The binder, an antibody Fv, covered the end of a helix, the loop after it, neighbouring strands and the C-terminal tail of a DUF4333 domain-containing protein from Tsukamurella. This surface offered valines, isoleucines and exposed backbone, bordered by lysines and acidic residues. All structures and binding effects here were computed, not measured in a laboratory.

Target sequence: MGASTSEVSKEELESRSSEILAKEVGVTPDSVVCDGPLKAEIGGSQRCVINKGGGSIGMTATITNVQVDEAKWDVKVDDIPAGK

Starting design: VH: DVQLQESGPSLVKPSQTLSLTCSVTGDSITHQAWSWIRKFPGNRLEYMGYVFYFGITEYNPSLKSRISITRDTSKNQYYLDLNSVTTEDTATYYCANLVKGYWGQGTLVTVSA VL: DIVLTQSPATLSVTPGNSVSLSCRASQSVSDYLHWYQQKSHESPRLLIKYDSQRMSGIPSRFRGRGRGTRFRLSINSVETEDFGMYFCQQSFGNNQTFGGGTKLEIK

Co-folded model of the target and the binder:
Amino acid sequence: MGASTSEVSKEELESRSSEILAKEVGVTPDSVVCDGPLKAEIGGSQRCVINKGGGSIGMTATITNVQVDEAKWDVKVDDIPAGK
Amino acid sequence: DVQLQESGPSLVKPSQTLSLTCSVTGDSITHQAWSWIRKFPGNRLEYMGYVFYFGITEYNPSLKSRISITRDTSKNQYYLDLNSVTTEDTATYYCANLVKGYWGQGTLVTVSA
Amino acid sequence: DIVLTQSPATLSVTPGNSVSLSCRASQSVSDYLHWYQQKSHESPRLLIKYDSQRMSGIPSRFRGRGRGTRFRLSINSVETEDFGMYFCQQSFGNNQTFGGGTKLEIK
């Protein structure tokens, strides 16, 4: 029953990263689609794609803090469009 | 140390296009949404829209037929074009990053024959 | 559009007293509600983002509280530098909107 502290599910990563983008970057995505779950350890990372208005931009989510039943991550948006 | 500075004409005739530039120093415009806001006489603020990567924009629906916001990351600038202006477009125009709380000083644009 | 209704339109206060400014949204904006101060001939200054997160350099006498449709900005022990216009702004909807403002003036 401790699975939530071992990784962040793909669905949670996508949902919460969408909130992070809105609050930190100022863009509310149409969707965020990640390649998979995010391992809940500091420095763990996952690749995702931000979709908005028919365009796509890659991003990387990187774990910065891990607590009981909660992980936090930063979102870094790529300089280059997704699919390159 | 981040500064935004609006530039462009202070007087525009009706039916013309209002064109403004926002020059940003102290931070890169690449990874953030950058907005235009205007303040009418009488202290009413109106959000106009933002620009982001690759032409991603989101505009105030009331302006969507007349507005274009674009950017040039090599110059670290972004732009407002507002077509077919009327005297009701007279306002102080601000460029801003709303998330970071960065605002330019504003530029008054008067639309008058 | 989400309409933000600020009240009162004008609030007169003696320095040293505390005030509370109201912002009501026509539908829920979650915590995507922000507070600005604007003095004459100046740009808006972001005081509080996301309901309660005070911006760097903003005095602790400014506090935001609310969620959903009802929000308040409290200013404890108003100082003379606090007089001016206060606006709320929401970033939840597809179109961001501002309230009509509250003028805080010396009594």
């Amino acid at each position: 029953m401790g699975a939530s502290t071992s990784e962040v599910s793909k669905e949670e990563l996508e949902s919460r990263s969408s909130e992070i983008l809105a609050k930190e970057v100022g863009v509310t995505p149409d969707s965020v689609v990640c390649d998979g779950p995010l391992k809940a350890e500091i420095g763990g990372s996952q690749r995702c794609v931000i979709n908005k208005g028919g365009g796509s931009i890659g991003m990387t989510a990187t774990i910065t803090n891990v607590q009981v039943d909660e992980a936090k991550w930063d979102v870094k948006v790529d300089d280059i469009p997704a699919g390159k | 140390d981040v500064q935004l500075q609006e530039s462009g004409p202070s007087l525009v005739k009706p039916s013309q296009t209002l064109s403004l530039t926002c020059s940003v120093t102290g931070d890169s415009i690449t990874h953030q949404a950058w907005s235009w806001i205007r303040k009418f006489p009488g202290n009413r603020l109106e959000y106009m829209g933002y620009v982001f990567y690759f032409g991603i924009t989101e505009y105030n629906p009331s302006l969507k037929s007349r507005i274009s916001i674009t950017r040039d990351t090599s110059k670290n600038q972004y732009y407002l074009d507002l077509n077919s202006v009327t005297t009701e477009d007279t306002a102080t125009y601000y460029c801003a990053n709303l998330v970071k709380g960065y605002w330019g000083q504003g530029t008054l644009v008067t639309v008058s024959a | 559009d989400i309409v933000l209704t600020q009240s009162p339109a004008t609030l007169s206060v003696t320095p040293g007293n505390s005030v509370s400014l109201s912002c009501r949204a026509s539908q829920s904006v979650s915590d995507y509600l922000h507070w600005y101060q604007q003095k004459s001939h100046e740009s808006p200054r972001l005081l509080i983002k996301y309901d309660s997160q005070r911006m760097s350099g903003i005095p602790s006498r400014f506090r935001g509280r609310g969620r959903g449709t009802r929000f308040r900005l409290s200013i404890n022990s108003v100082e003379t530098e606090d007089f001016g216009m206060y606006f709320c702004q929401q970033s939840f909807g597809n179109n961001q909107t501002f309230g009509g403002g509250t003028k805080l003036e010396i009594k």

Residues are numbered sequentially along each chain, not by an antibody scheme. The incumbent is the best design so far.

## Mutant 1

The variant with heavy-chain Ala33Asp, Phe54Val and Val99Glu and light-chain Tyr50Gln was predicted to be a far weaker binder than the start. No reliable pose emerged. Heavy-chain Val99 had rested on target Glu24, so a glutamate there may have been repelled, while shortening heavy-chain Phe54 risked its contact with target Ile57.

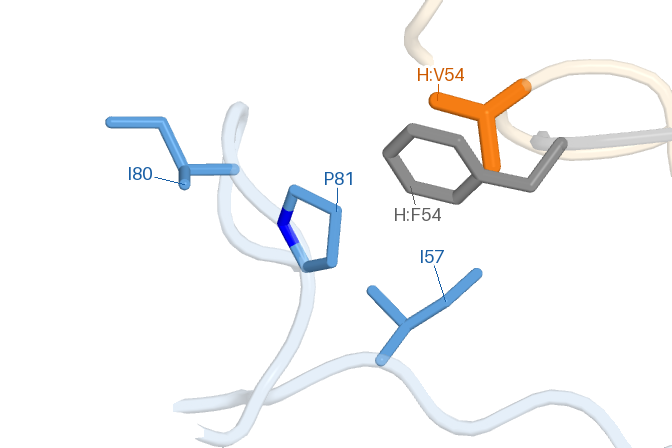
Heavy-chain Phe54Val laid onto the starting pose near target Ile57, Ile80 and Pro81, with the old side chain gray, the new orange and the target blue. These views use one predicted model apiece and draw its polar contacts as dashes; only those that persist from model to model count as bonds in the text.

## Mutant 2

When heavy-chain His31Gln and Val99Phe and light-chain Tyr32Gly and Tyr50Phe were applied, predicted binding went down. The pose was too uncertain to read. Glycine removed the light-chain ring that had covered target Ala22 and Lys23, a possible cost, though no swap could be blamed individually.

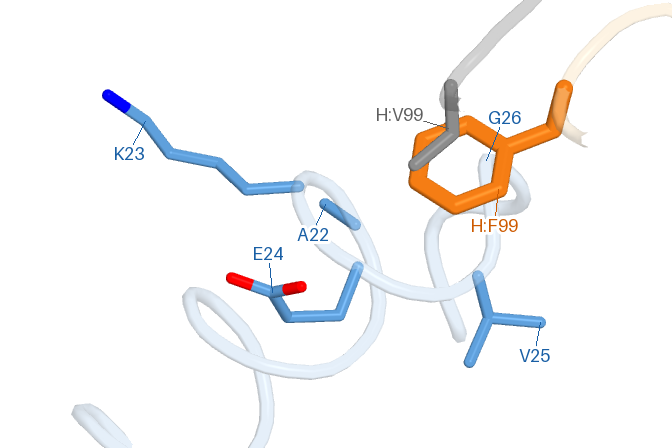
Heavy-chain Val99Phe beside target Ala22 through Gly26.

## Mutant 3

For heavy-chain Ala33Gly and Tyr50Trp with light-chain Tyr32His and Tyr50Gly, predicted affinity was flagged as far lower. The complex could not be placed with confidence. Both light-chain tyrosines had lain against target Lys23, and replacing them together may have loosened the hold on the helix.

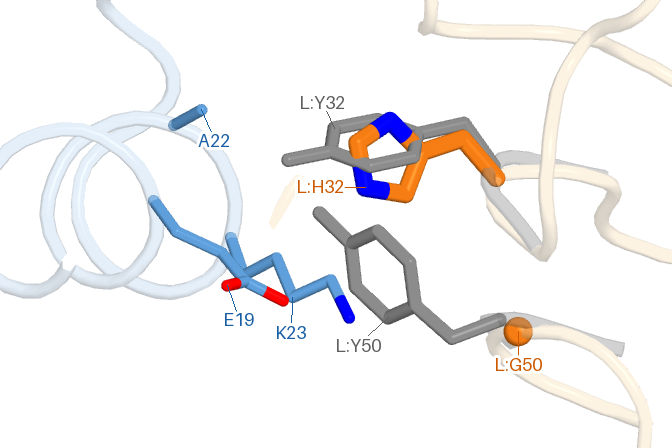
Light-chain Tyr32His and Tyr50Gly laid onto the incumbent's pose, with target Glu19, Ala22 and Lys23.

## Mutant 4

The modelled affinity conferred by heavy-chain Tyr50Met roughly equalled that of the incumbent, which stayed. Tyrosine had only grazed target Gly26, Val27 and Lys52, whereas the flexible, nonpolar methionine settled against Val27. Packing also grew elsewhere, but heavy-chain Tyr53 and light-chain Tyr50 lost hydrogen bonds to the backbone of target Asp78 and Lys23, respectively. Gains and losses may have cancelled.

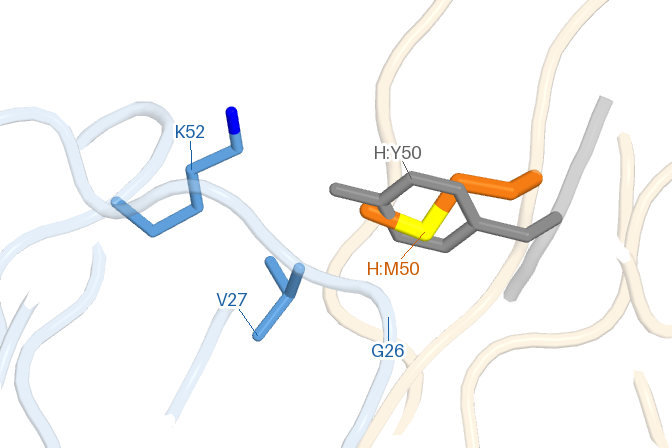
Heavy-chain Tyr50Met with target Gly26, Val27 and Lys52.

## Mutant 5

The variant with heavy-chain His31Phe, Ala33Trp, Ile56Thr and Glu58Gln, set against the incumbent, was a far weaker predicted binder. It gave no dependable pose. Phenylalanine could not reproduce the histidine's hydrogen bond to target Asp79, nor neutral glutamine the salt bridge to target Lys52. Tryptophan may also have crowded the target loop at Gly26.

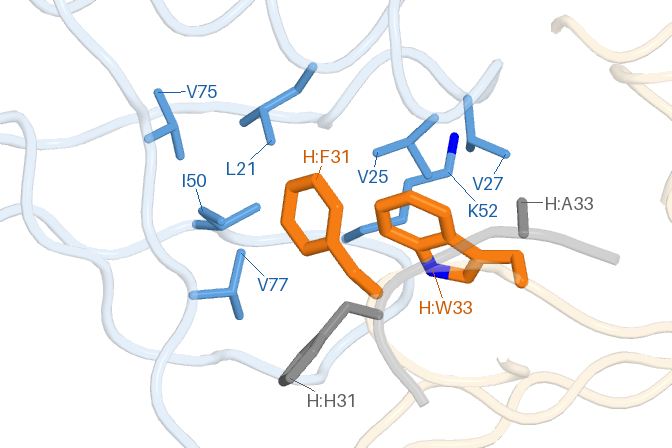
Heavy-chain His31Phe and Ala33Trp with target Val25, Val27, Lys52 and Val77.

## Mutant 6

With heavy-chain Ala33Met and Phe54Ser applied, computed binding fell. Methionine, in CDR-H1, lay against target Gly26 and Val27, but alanine's backbone-to-backbone hydrogen bond with target Val25 was gone. Serine, in CDR-H2, gave up the ring's contact with target Ile57 and merely brushed Ile80. The lost backbone bond was a plausible cause, though not an isolated one.

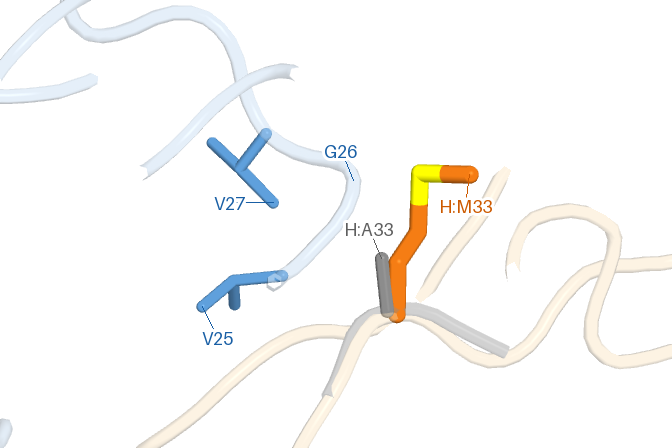
Heavy-chain Ala33Met with target Val25, Gly26 and Val27.

## Mutant 7

Heavy-chain Ala33Phe with light-chain Asp31Asn registered a steep drop in predicted affinity. The new contacts could not be trusted. Asparagine lacked the charge that had paired with target Lys23, and a rigid ring may not have fitted among the alanine's unchanged neighbours.

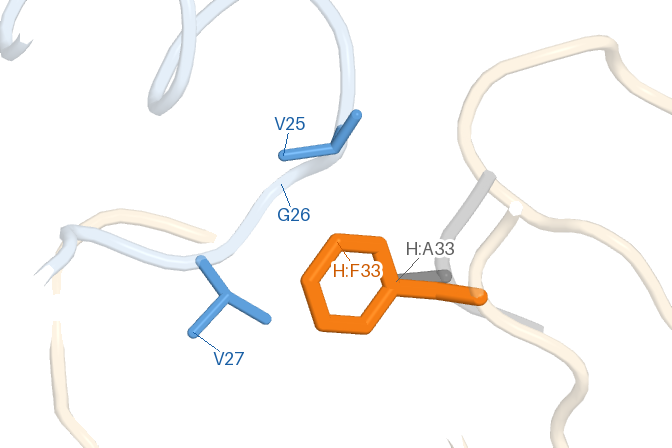
Heavy-chain Ala33Phe beside target Val25, Gly26 and Val27.

## Mutant 8

The affinity expected from heavy-chain Thr30Ala, His31Tyr, Tyr50Ile and Glu58Gln trailed the incumbent's. The pose remained unresolved. The replaced threonine and tyrosine had made only marginal contact, while the histidine had bonded to target Asp79 and the glutamate to target Lys52. Disturbing those polar pairings may have contributed.

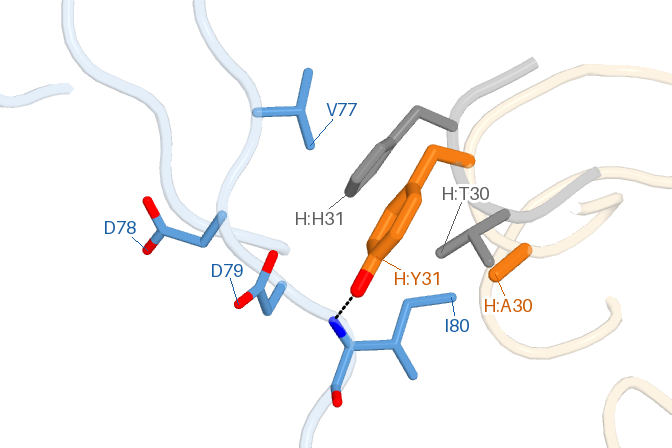
Heavy-chain His31Tyr and Thr30Ala near target Val77 through Ile80.

## Mutant 9

The heavy-chain Phe54Trp variant was predicted to bind about as well as the incumbent, and was not kept. The larger ring met target Pro81 instead of Ile57, which heavy-chain Ile56 picked up. Extra aromatic surface seemed to rearrange the packing without improving it.

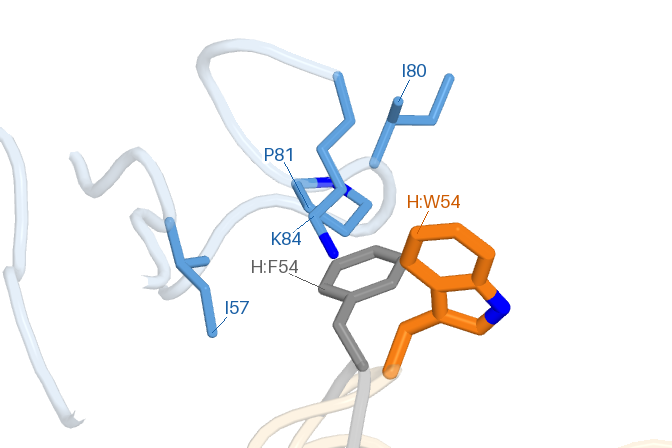
Heavy-chain Phe54Trp with target Ile57, Ile80, Pro81 and Lys84.

## Mutant 10

When heavy-chain Ala33Asn and Phe54Gly were applied, predicted binding went up, and this mutant became the incumbent. Asparagine hydrogen-bonded to the backbone of target Val25 and Gly26 and nestled against Val25 and Val27. A compact amide plausibly suited this exposed backbone. Glycine only skimmed target Ile57 and Ile80.

Nearby, heavy-chain Tyr53 and Val99 gained contact with target Val25, giving up a hydrogen bond to target Asp78 and packing against target Glu24, respectively. The credit belonged to the pair of swaps, since neither was tried alone.

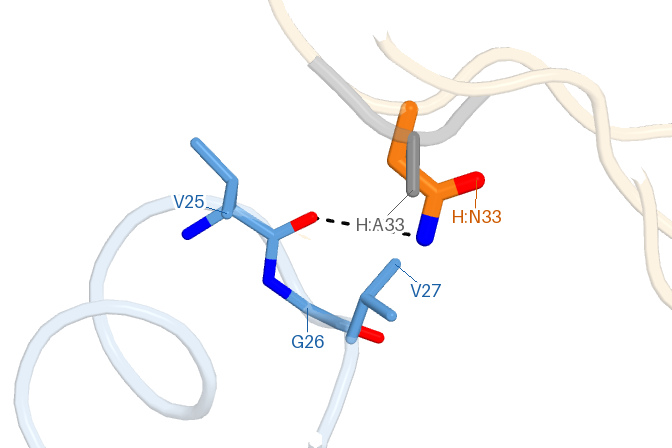
Heavy-chain Ala33Asn with target Val25, Gly26 and Val27.

## Mutant 11

For heavy-chain Asn33Trp, Tyr50Gly and Val99Thr with light-chain Phe92Leu, predicted affinity read essentially flat, so the incumbent stayed. Tryptophan traded asparagine's hydrogen bonds for packing against target Gly26, Val27 and Lys52, while glycine lost the tyrosine's contact with Val27. Threonine met target Gly26 rather than Val25, and leucine scarcely reached target Thr28. Removing the tyrosine may have made room for the tryptophan, room that the bulky residues in mutants 5, 6 and 7 lacked.

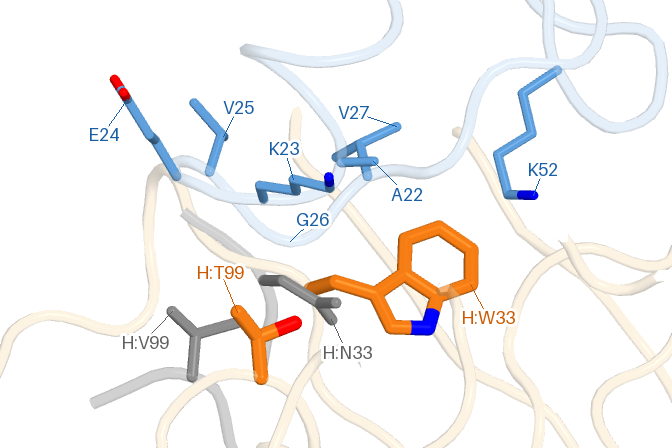
Heavy-chain Asn33Trp and Val99Thr with target Ala22 through Val27 and Lys52.

## Mutant 12

The computed affinity conferred by heavy-chain Tyr53Ala, Gly54Ser and Glu58Arg and light-chain Ser91Asn fell far short of the incumbent's. No credible pose was obtained. Arginine put a positive charge where glutamate had paired with target Lys52, making repulsion a reasonable suspect. The tyrosine's contacts with target Val25, Ile57 and Val77 were also at stake, but their importance could not be separated out.

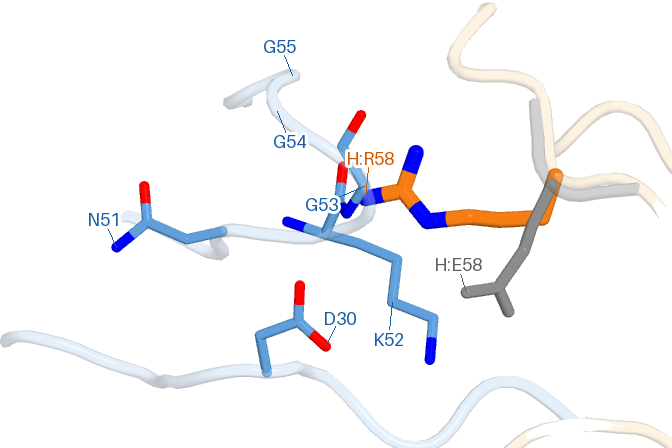
Heavy-chain Glu58Arg laid onto the incumbent's pose, near target Asp30 and Asn51 through Gly55.

## Mutant 13

The light-chain Tyr50Phe variant, set against the incumbent, was a stronger predicted binder and replaced it. This CDR-L2 ring still lay against target Lys23, but without the hydroxyl it no longer hydrogen-bonded to that residue's backbone. The contacts did not explain the gain. Perhaps the bond had not repaid the cost of stripping water from the hydroxyl.

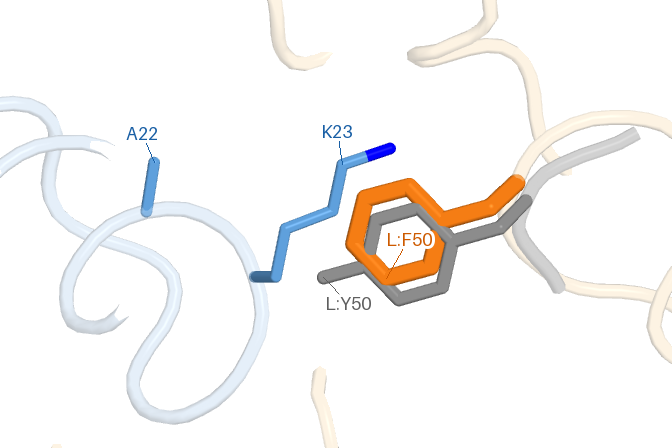
Light-chain Tyr50Phe with target Ala22 and Lys23.

## Mutant 14

Once heavy-chain His31Tyr, Asn33Ala and Tyr53Ala and light-chain Tyr32Arg were applied, modelled binding rose, and all four swaps were carried forward. The pose shifted. On the heavy chain, Tyr31 leaned on target Val77 in place of histidine's bond to Asp79. The restored Ala33 regained its backbone pairing with target Val25, and Ala53 met target Ile80 instead of Val25 and Val77. Light-chain Arg32 kept only glancing contact where tyrosine had covered target Ala22 and Lys23.

Heavy-chain Thr30 also gained target Ile80, and heavy-chain Gln32 engaged target Glu24 and Val25. The swaps together may have seated CDR-H1 better.

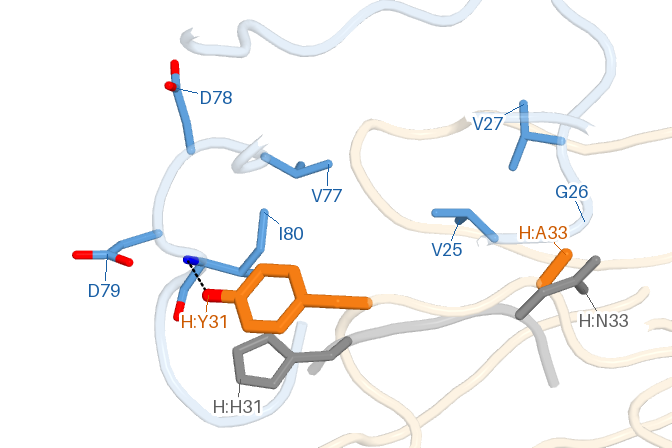
Heavy-chain Asn33Ala and His31Tyr with target Val25 through Val27 and Val77 through Ile80.

## Mutant 15

Heavy-chain Phe52Pro and Ala53Val with light-chain Asp31Asn and Arg32Thr were flagged for a large fall in predicted affinity. Phenylalanine had spanned target Val25, Val27 and Val77. Proline made no lasting contact, and the new valine met target Val27 rather than Ile80. Asparagine lost the salt bridge to target Lys23, threonine held nothing steadily, and CDR-H1 packing thinned. Losing hydrophobic cover and a charge pair together probably accounted for much of the fall.

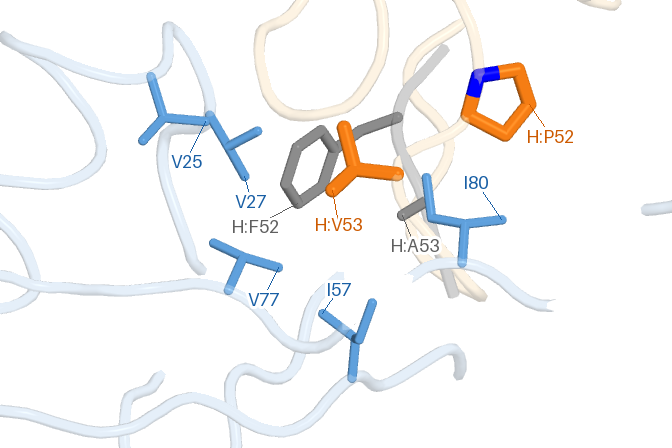
Heavy-chain Ala53Val and Phe52Pro with target Val25, Val27, Ile57, Val77 and Ile80.

## Mutant 16

The affinity predicted for heavy-chain Tyr50Ile and Val99Trp with light-chain Arg32Gln and Phe50Glu trailed the incumbent's by a wide margin. The binding geometry was uncertain. Isoleucine could not supply the tyrosine's hydrogen bond to the backbone of target Thr28, and glutamate removed the ring from target Lys23. Tryptophan may also have been too large beside target Glu24 and Gly26.

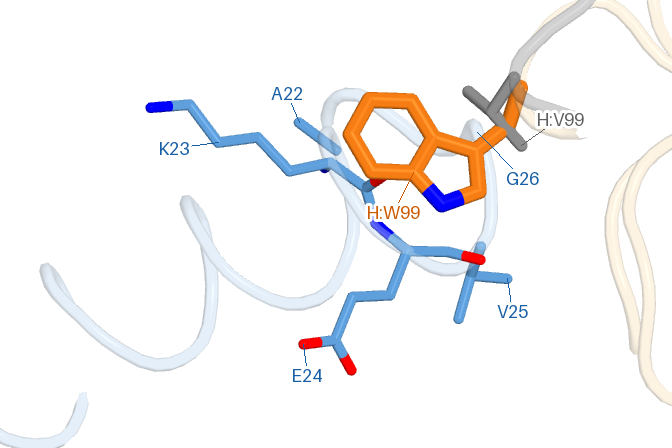
Heavy-chain Val99Trp laid onto the incumbent's pose, beside target Ala22 through Gly26.

## The final design

Mutant 14 was the overall best, with a confident modelled interface and far better predicted binding than the start. It carried heavy-chain His31Tyr, Tyr53Ala and Phe54Gly and light-chain Tyr32Arg and Tyr50Phe.

Final sequence: VH: DVQLQESGPSLVKPSQTLSLTCSVTGDSITYQAWSWIRKFPGNRLEYMGYVFAGGITEYNPSLKSRISITRDTSKNQYYLDLNSVTTEDTATYYCANLVKGYWGQGTLVTVSA VL: DIVLTQSPATLSVTPGNSVSLSCRASQSVSDRLHWYQQKSHESPRLLIKFDSQRMSGIPSRFRGRGRGTRFRLSINSVETEDFGMYFCQQSFGNNQTFGGGTKLEIK

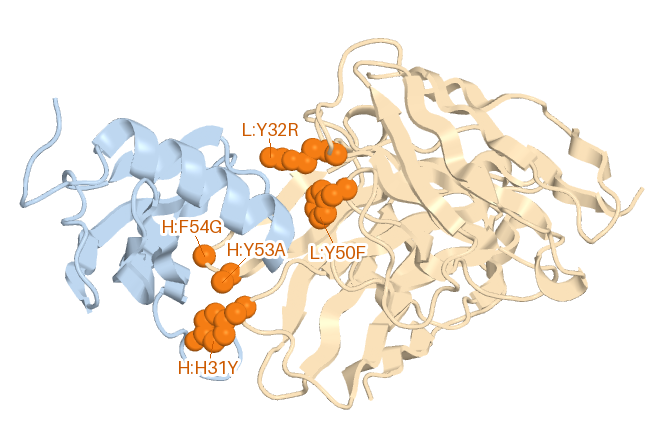
The whole final complex, target pale blue and binder pale orange, with side chains that differ from the start as orange spheres.

## What the predictions favored

At the centre, the predictions favored heavy-chain aromatics over the target's valines: Phe52 across Val25, Val27 and Val77, Tyr31 on Val77, and Tyr50 on Val27. Heavy-chain position 33 did best as a compact alanine or asparagine, bonded to the backbone of target Val25, with heavy-chain Val99 against the same stretch. Small heavy-chain Ala53 and Gly54 suited target Ile80 and Ser56, although neither swap was isolated. Heavy-chain Ile56 covered the strands, and framework Arg71 and Thr73 of that chain held the target's tail.

At the edges, the favored designs paired acids with lysines: heavy-chain Glu58 with target Lys52, and light-chain Asp31 with target Lys23. A plain ring against Lys23, light-chain Phe50, gave the only predicted gain traced to a single swap.

The changes to avoid, all inferred from combined swaps, were neutralizing or reversing those acids, removing the rings at heavy-chain 52 or light-chain 50, and adding bulk at heavy-chain 33 without making room for it.